The target is an AsnC family transcriptional regulator from Cupriavidus, possibly a single domain of it. Its site spans a helix face, neighboring strands and two acidic loop segments, one at the C-terminal end of the chain.

Target sequence: MPATADPTLRLDFRLTDDDLLGAMEWVLANARRTGLALQQLRFDASARHLVNATLTAADADRLHLFVRRLGNGMDVEILMADFGEDEPAADGRPGVPAAAEPELALHA

Starting binder, a nanobody (VHH): QLQLQESGPGLVKPSETLSLTCTVSGGSVSSSGYIWGWIRQPPGKGLEWIGHILFGIITKYNPSLENRVTISVDTSKNQFSLKLSSVTAADTAVYYCARLKWYSRDSVRIGVRGQGTLVTVSS

In silico complex, binder last:
Amino acid sequence: MPATADPTLRLDFRLTDDDLLGAMEWVLANARRTGLALQQLRFDASARHLVNATLTAADADRLHLFVRRLGNGMDVEILMADFGEDEPAADGRPGVPAAAEPELALHA
Amino acid sequence: QLQLQESGPGLVKPSETLSLTCTVSGGSVSSSGYIWGWIRQPPGKGLEWIGHILFGIITKYNPSLENRVTISVDTSKNQFSLKLSSVTAADTAVYYCARLKWYSRDSVRIGVRGQGTLVTVSS
């Protein structure tokens, strides 16, 4: 049976609580309870406790639920949650394709 | 196909609240994992990101606008909105709603946007 790529989430967040191990445990426990598989995890305390994670799931709804649960938590600040889904390209109106639009900084 | 349309008053008095609504068709504001945002272009200037919302709850706002911005989602109407309080003439701009795409954790690009609506702040 050929392997089919599972839905994938690329997630960047910061741990904002003083109890870094507890916050990380909470994140991982939520991933486990949601049925996610952890593919890659990197934590860098010197980058203001930045976490880069790649997670997969049997369906995209599980990835969405996980990010929503993290968003309700007080111990994390979500920086990026990329589900890999493409913009629909079907609007025959050329207008300005996404590639022509400028990069916008999220802040100072 | 996804379409976005801004609506709201084109004229707002100083010190009042600017309020705009974006109506989304051809997609859902809350179930897709996309980011929905507001951007603006003051006369003679470049585009400025105002803020965005993910899943109707995860918000981020341009610090230069500080506590004046609120972005919210109304899933029953498939809309999201902008409120910008205490406006001044500096807030005169063309306002766009958009579905944004991540470029990095520090930046986004416009995936799809509305046609824009001019809001003038004037007595």
């Amino acid at each position: 049976m050929p392997a089919t790529a599972d839905p994938t989430l690329r997630l960047d967040f910061r741990l904002t609580d003083d109890d870094l191990l507890g916050a990380m445990e909470w994140v991982l426990a939520n991933a486990r309870r949601t049925g996610l598989a952890l593919q890659q995890l990197r934590f860098d305390a010197s980058a203001r406790h930045l976490v880069n994670a790649t997670l997969t799931a049997a369906d995209a709804d599980r990835l969405h639920l996980f990010v929503r649960r993290l968003g309700n938590g007080m111990d994390v600040e979500i920086l990026m949650a990329d589900f890999g889904e493409d913009e629909p390209a079907a609007d025959g109106r050329p207008g300005v394709p996404a590639a022509a639009e400028p990069e916008l900084a999220l802040h100072a | 196909q996804l379409q976005l349309q801004e609506s709201g008053p084109g004229l707002v008095k100083p010190s009042e609240t600017l309020s705009l609504t974006c109506t989304v068709s051809g997609g859902s504001v809350s179930s897709s994992g996309y980011i929905w945002g507001w951007i603006r272009q003051p006369p003679g200037k470049g585009l400025e990101w105002i803020g965005h919302i993910l899943f109707g709850i995860i918000t981020k706002y341009n610090p230069s606008l500080e506590n004046r911005v609120t972005i919210s989602v109304d899933t029953s109407k498939n809309q999201f909105s902008l409120k910008l309080s205490s406006v001044t003439a500096a807030d005169t701009a063309v306002y766009y709603c958009a579905r944004l795409k991540w470029y990095s954790r520090d930046s986004v690009r416009i995936g799809v946007r509305g046609q824009g609506t001019l809001v003038t702040v004037s007595s």

Residues are numbered sequentially along each chain, not by an antibody scheme. Every structure and binding outcome here is computed rather than measured.

In the starting model, the binder's CDR2 rests on the target helix at H64, V67, R68 and G71. CDR3 covers target strand residues L79 to D82 and pairs its backbone with L104 and L106 in the target's tail, while CDR1 meets target E85. Each mutant is built on, and ranked against, the best design so far, called the reference.

## Mutant 1: F55V+K60E

F55V+K60E, within the binder's CDR2, is predicted to strongly disfavor binding. In the reference, F55 lies against target H64, V67, R68 and F83, while K60 only grazes target L106. The mutant cannot be placed reliably on the target. Valine may be too small to cover the helix face, but its effect cannot be separated from the charge reversal at position 60. Neither substitution is kept.

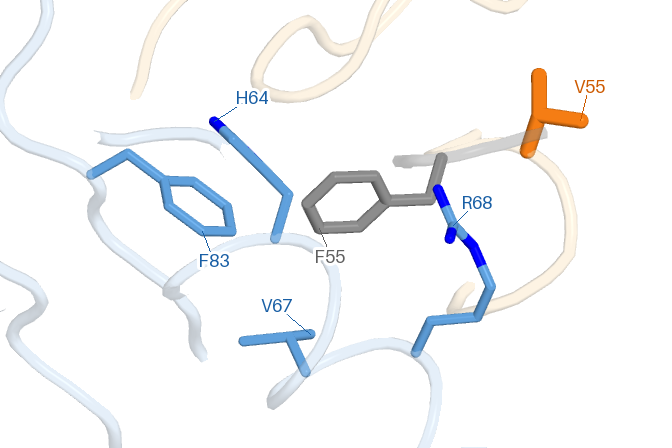
F55V beside target H64, V67, R68 and F83, with the old side chain gray, the new one orange and target residues blue. Here and below, any dashes link polar atoms that lie close in one sampled model; the text follows the consensus of the predictions, so the two can differ.

## Mutant 2: W102D

For this binder, W102D in CDR3 severely hinders predicted binding. The tryptophan spreads over target L79, M80, A81 and D82 and hydrogen-bonds to the A81 backbone. With aspartate, no dependable complex emerges, plausibly because a small acid covers little of this largely nonpolar patch and brings a like charge near D82. W102 stays.

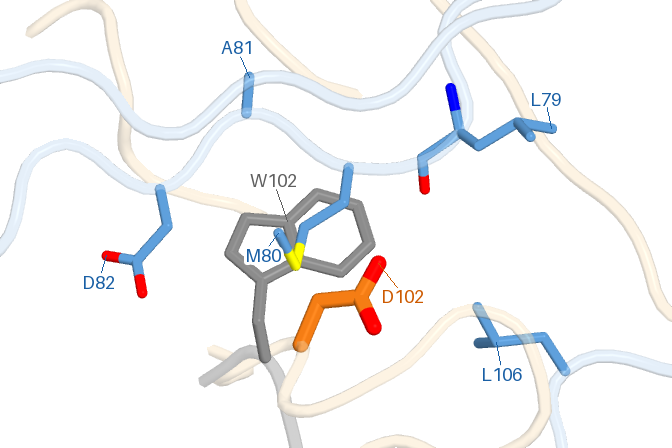
W102D laid onto the reference pose, with target L79 to D82 and L106.

## Mutant 3: R105K+S107L

R105K+S107L on the binder sends predicted binding far below the reference. In CDR3, R105 forms a salt bridge with target D12 and leans on L50 and L79, while S107 hydrogen-bonds to target E103. Lysine keeps the charge but lacks arginine's broad, flat head, and leucine has no hydroxyl. Either loss could matter, and the mutant's placement is too uncertain to show new contacts. Both substitutions are dropped.

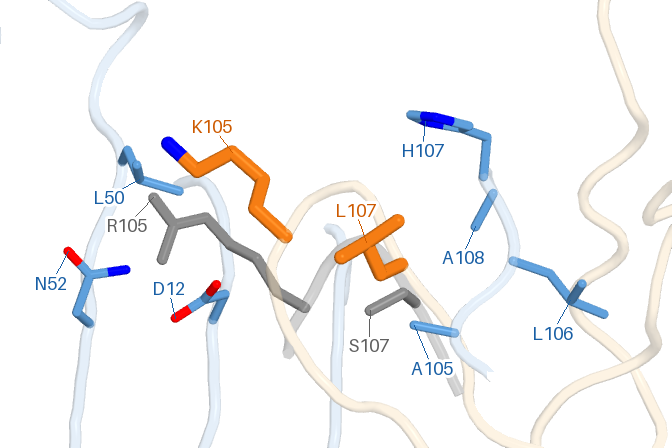
R105K+S107L with target D12, L50, N52 and A105 to A108.

## Mutant 4: W102F

W102F within the binding region is predicted to disfavor binding and is not retained. Phenylalanine still touches target M80 and A81, but gives up L79, D82 and the hydrogen bond to the A81 backbone. An aromatic ring seems enough to keep a defined pose, though this shorter, wholly nonpolar one may suit the strand less well than tryptophan.

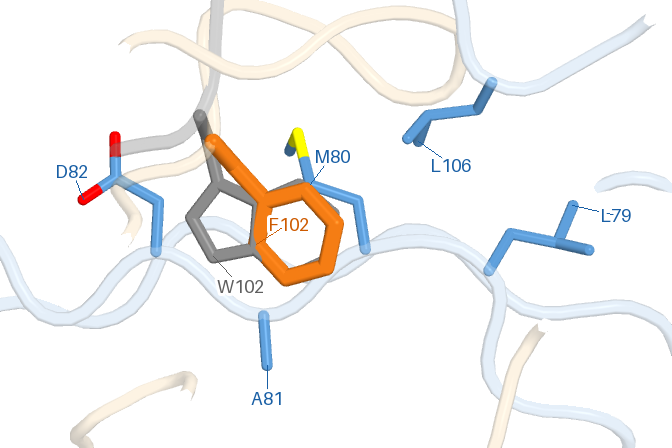
W102F with target L79 to D82 and L106.

## Mutant 5: S31D

For this binder, S31D in CDR1 is expected to hinder binding greatly. S31 has no consistent contact with the target, yet the mutant lacks a well-defined binding position, so the contacts do not explain the result. An extra negative charge facing an acidic site, or a change in CDR1 shape, are possible causes. The reference is unchanged.

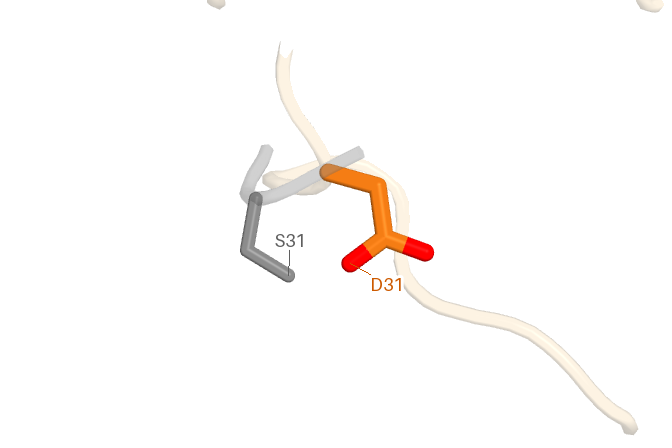
S31D laid onto the reference pose, with no target residue near enough to be drawn.

## Mutant 6: Y103R

Y103R on the binder moves predicted binding up, and this mutant becomes the reference. Both the old and new CDR3 side chains rest against the target's E103, so the partner stays the same. The likely gain is electrostatic: a positive side chain replaces a neutral one beside a glutamate in an acidic tail.

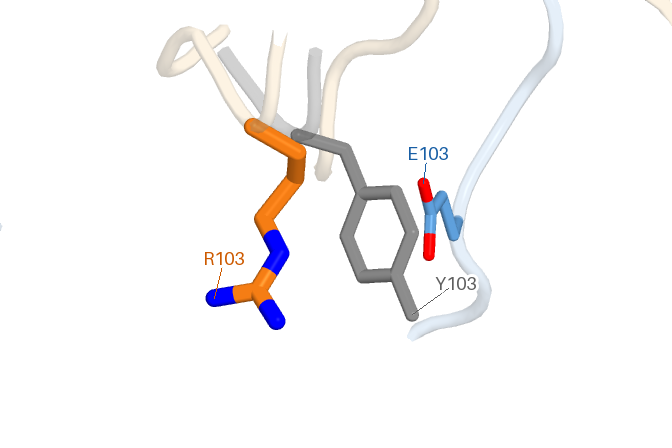
Binder substitution Y103R beside target E103.

## Mutant 7: W102V+S107Y

W102V+S107Y within CDR3 strongly disfavors modelled binding. In the reference, W102 contacts target L79 to D82 as well as L106, and S107 hydrogen-bonds to target E103. The mutant yields no trustworthy arrangement of the two chains. Valine removes the broad aromatic surface and tyrosine may crowd the target's tail, but their shares of the loss are unknown. Neither is carried forward.

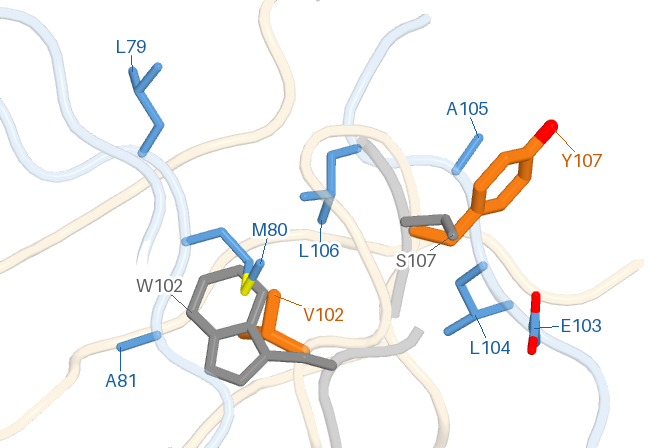
W102V+S107Y with target L79 to A81 and E103 to L106.

## Mutant 8: Y34G+W102P

For this binder, Y34G+W102P sharply hinders predicted binding and is set aside. It removes the slight contact of Y34 with target E85 and the broad contact of W102 with the target strand, leaving the binder's position unresolved. Besides deleting two rings, the pair could distort both loops, since glycine loosens a backbone and proline restricts it.

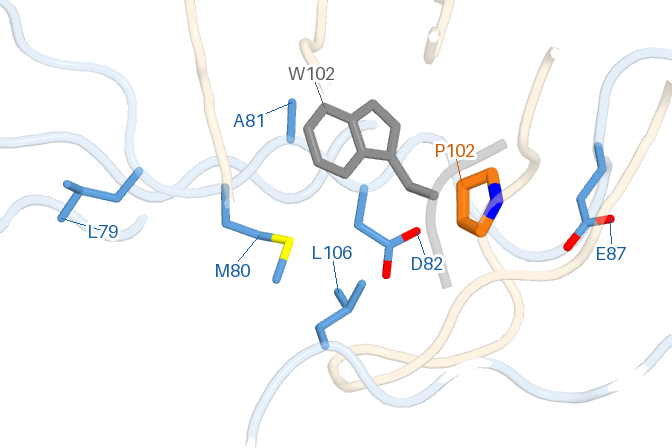
W102P with target L79 to D82, E87 and L106.

## Mutant 9: G33L

G33L in the binder's CDR1 takes predicted binding steeply down from the reference. G33 just brushes target H64 and F83, and the leucine mutant cannot be positioned with confidence. This spot may have little room for a side chain, or the loop may need a backbone shape that glycine adopts easily. G33 stays.

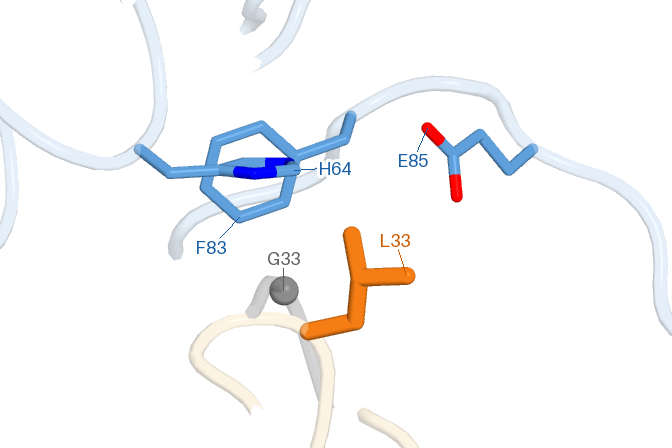
G33L with target H64, F83 and E85.

## Mutant 10: W102Y

W102Y within the binding region has a roughly neutral influence on predicted binding, so the reference keeps tryptophan. Tyrosine holds on to target L79, M80, A81 and L106, without the D82 contact or the hydrogen bond to A81. Elsewhere, binder R103 gains a salt bridge with target E103, which may compensate. The A81 hydrogen bond thus appears dispensable here, and a large ring bearing a polar group may be what matters.

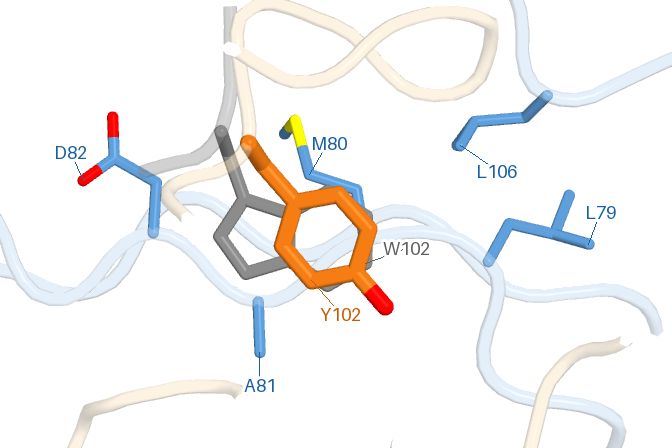
W102Y with target L79 to D82 and L106.

## Mutant 11: I57E

For this binder, I57E in CDR2 greatly hinders computed binding and is dropped. Isoleucine only skims target R68 and N72, whereas glutamate forms a salt bridge with R68. However, binder I58 loses target I78, and W102 loses D82 and switches its hydrogen bond from the backbone of A81 to that of L79. These changes suggest that the new charge pair comes with a poorer fit across the wider interface.

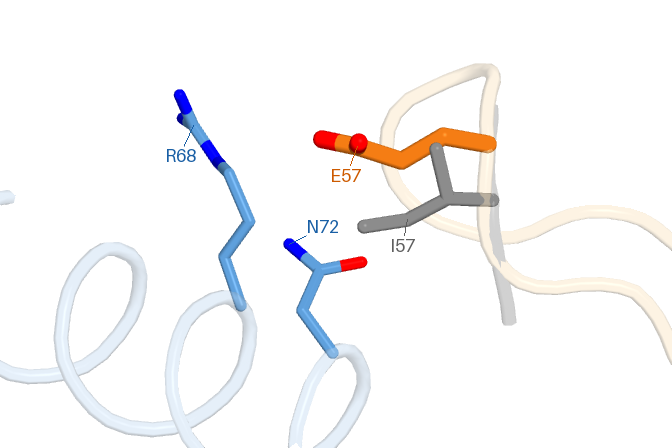
I57E with target R68 and N72.

## Mutant 12: L100K+S107F

L100K+S107F on the binder puts predicted binding far below the reference, which stands. L100 has no regular target partner, S107 hydrogen-bonds to target E103, and the mutant gives no reliable complex. Lysine might disturb the internal packing of CDR3, while phenylalanine replaces a small hydrogen-bonding group with nonpolar bulk. Either could be responsible.

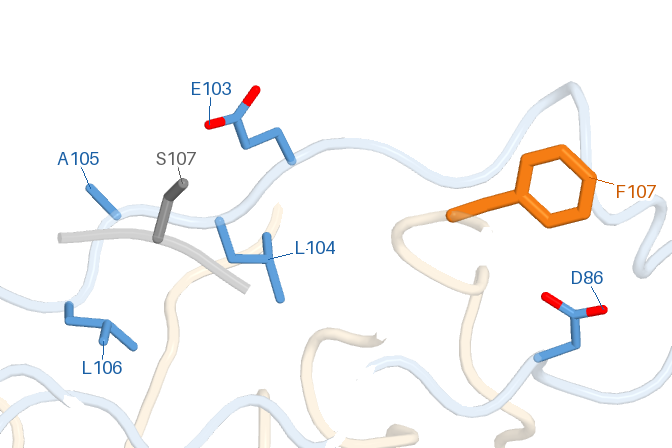
S107F laid onto the reference pose, with target D86 and E103 to L106.

## Mutant 13: S32T+W102F

S32T+W102F within the binding region is predicted to disfavor binding and is not kept. T32 preserves serine's contact with target H64 and adds a hydrogen bond to it. F102 touches target L79, M80, A81 and L106, but loses D82 and the bond to the A81 backbone. The decline agrees with W102F alone, leaving the effect of S32T unclear. Y102 touches the same residues at no evident cost, so these contacts do not explain the difference between the two rings.

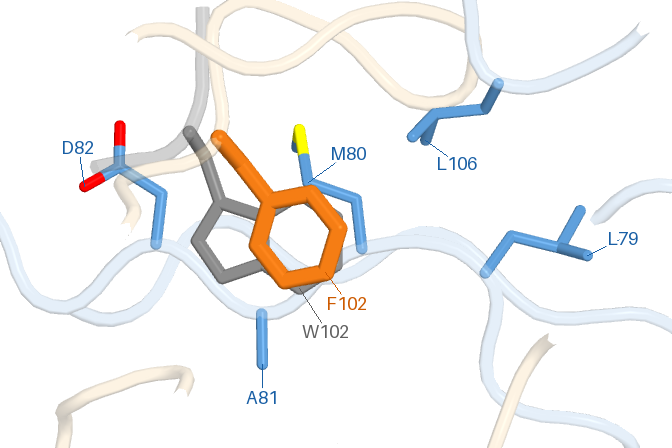
W102F with target L79 to D82 and L106.

## Mutant 14: K101Y+G111L

For this binder, K101Y+G111L in CDR3 helps predicted binding, and both substitutions join Y103R in the reference. K101 forms a salt bridge with target D82. Y101 instead hydrogen-bonds to D82 and to the backbone of F83 and G84, while lying against D82 and D86. L111 also reaches target D86, where glycine has no lasting contact. A close fit along this loop plausibly outweighs the lost charge pair, although neither substitution is tested alone.

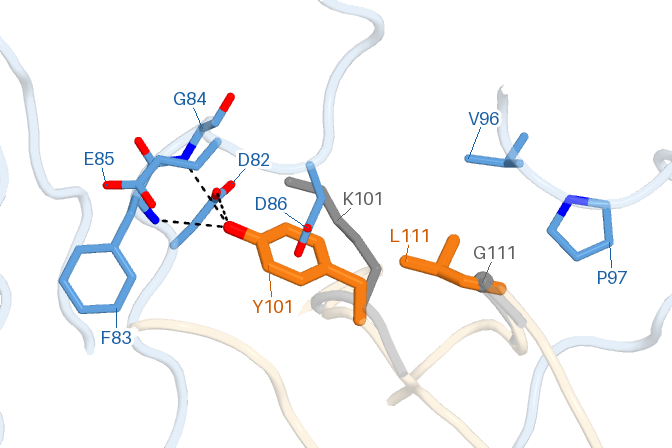
K101Y+G111L with target D82 to D86, V96 and P97.

## Mutant 15: L111D

L111D on the binder brings predicted binding sharply down against the reference. Leucine sits against target D86, and with aspartate the model settles on no convincing pose. Repulsion between the new carboxylate and the target's acidic loop is a likely cause. L111 stays.

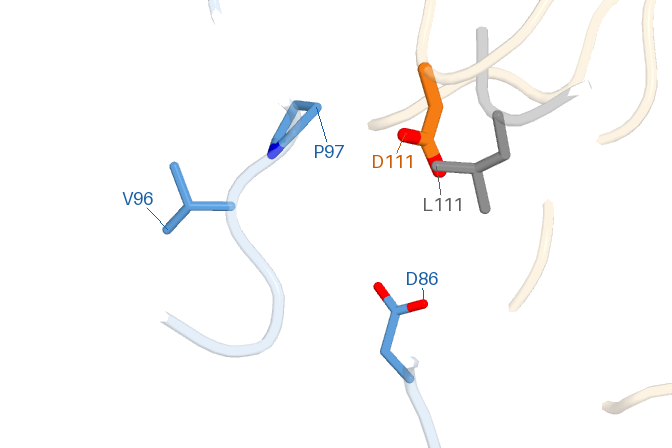
L111D with target D86, V96 and P97.

## Mutant 16: I110P

I110P within CDR3 has an essentially neutral influence on modelled binding and is not adopted. Proline contacts target E101 and L104, just as isoleucine does. Binder R109 gains packing and a hydrogen bond to the backbone at target E101, and W102 picks up target L106. In exchange, Y101 loses its hydrogen bond to target D82, and L111 its contact with D86. The gains and losses appear to cancel.

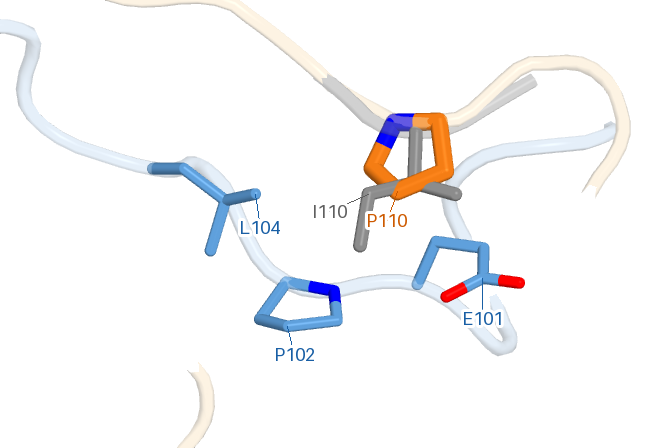
I110P with target E101, P102 and L104.

## Mutant 17: S32G

For this binder, S32G in CDR1 helps predicted binding and enters the reference. Serine rests on target H64, whereas glycine makes only faint contact with H64 and E85. The gains are next door: the backbone of binder G33 now hydrogen-bonds to target E85, and Y34 settles against the same residue. Glycine's flexibility probably lets CDR1 fit this target loop more closely.

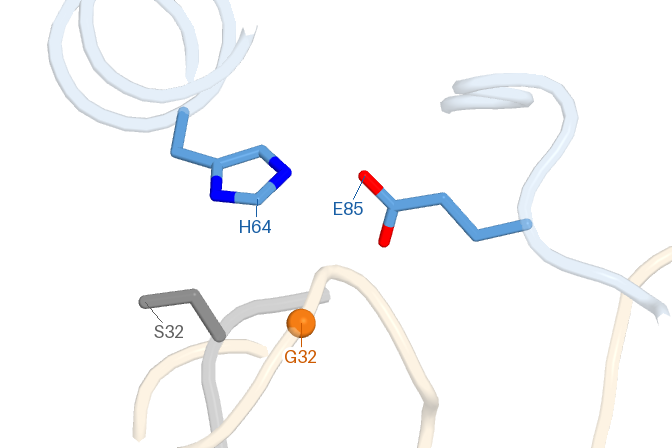
S32G with target H64 and E85.

## Mutant 18: I58L

I58L in the binder's CDR2 lowers predicted binding relative to the reference. Both side chains touch target V67 and G71 on the helix, but only isoleucine also reaches I78 on the neighboring strand. Since the two are equal in size and similarly hydrophobic, the position of the branch is the likely difference. I58 stays.

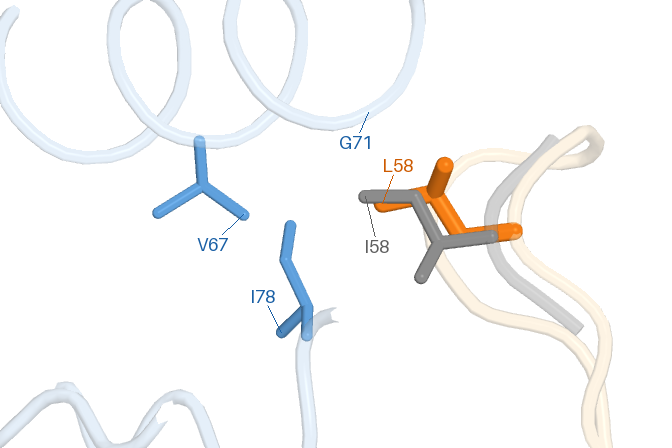
I58L with target V67, G71 and I78.

## Mutant 19: G33V+Y101I

G33V+Y101I within the binding region is predicted to strongly disfavor binding and is discarded. V33 touches target H64, F83 and E85, but the backbone hydrogen bond to E85 disappears, as does the contact of binder Y34 with it. I101 keeps only target D86, losing tyrosine's hydrogen bonds to D82 and the backbone of F83, G84 and E85. Both substitutions remove polar links to the same stretch, so both may contribute.

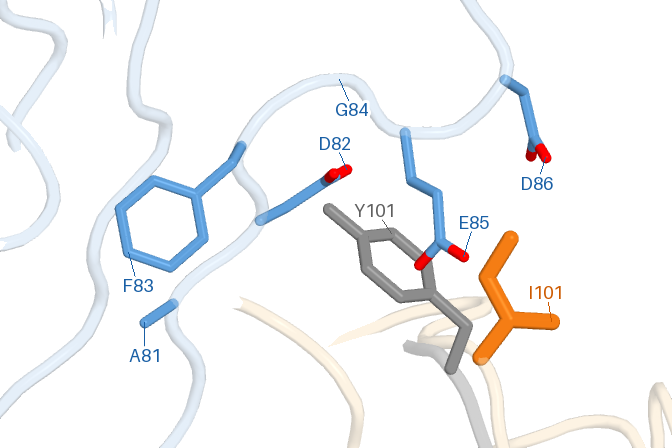
Y101I with target A81 to D86.

## The best design

The highest-ranked design is mutant 17, which carries S32G+K101Y+Y103R+G111L. Its predicted binding is far better than that of the start, and its interface is modelled with confidence.

Final sequence: QLQLQESGPGLVKPSETLSLTCTVSGGSVSSGGYIWGWIRQPPGKGLEWIGHILFGIITKYNPSLENRVTISVDTSKNQFSLKLSSVTAADTAVYYCARLYWRSRDSVRILVRGQGTLVTVSS

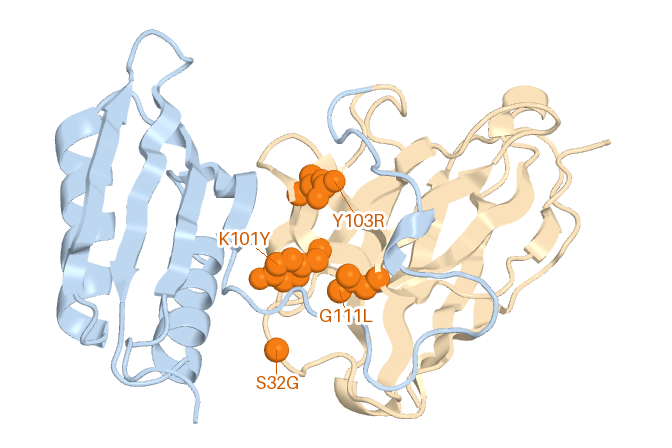
The whole final complex, with the target pale blue, the binder pale orange and side chains that differ from the start as orange spheres.

## What this target wants from a binder

Along the target stretch from L79 to D86, the predictions favor two large aromatics in CDR3. Binder position 102 does best with tryptophan or tyrosine covering the strand. Tyrosine at 101, introduced together with L111, supplies hydrogen bonds to the following loop. Glycines at 32 and 33 appear to help CDR1 approach target E85.

On the helix, the models favor isoleucine over leucine at binder position 58, alongside the ring of F55. At the target's tail they prefer arginine to tyrosine at 103, and the small, polar S107 also engages target E103. Binder D106 and V108 pair with the tail's backbone, while I39, L47, W49 and H52 cover its nonpolar side chains, and position 110 accepts isoleucine or proline. Binder K60, R105, R109 and R113 form salt bridges with target E77, D12, D86 and E101, respectively. The evidence for F55, K60, R105 and S107 comes only from double mutants, and residues never varied are supported by their modelled contacts alone.

The predictions argue against bulk at binder position 33, probably also at 107, and against small or wholly nonpolar side chains at 102. Above all, they disfavor added negative charge at this acidic site: every mutant that introduces an aspartate or glutamate ranks far lower, even the one that gains a salt bridge.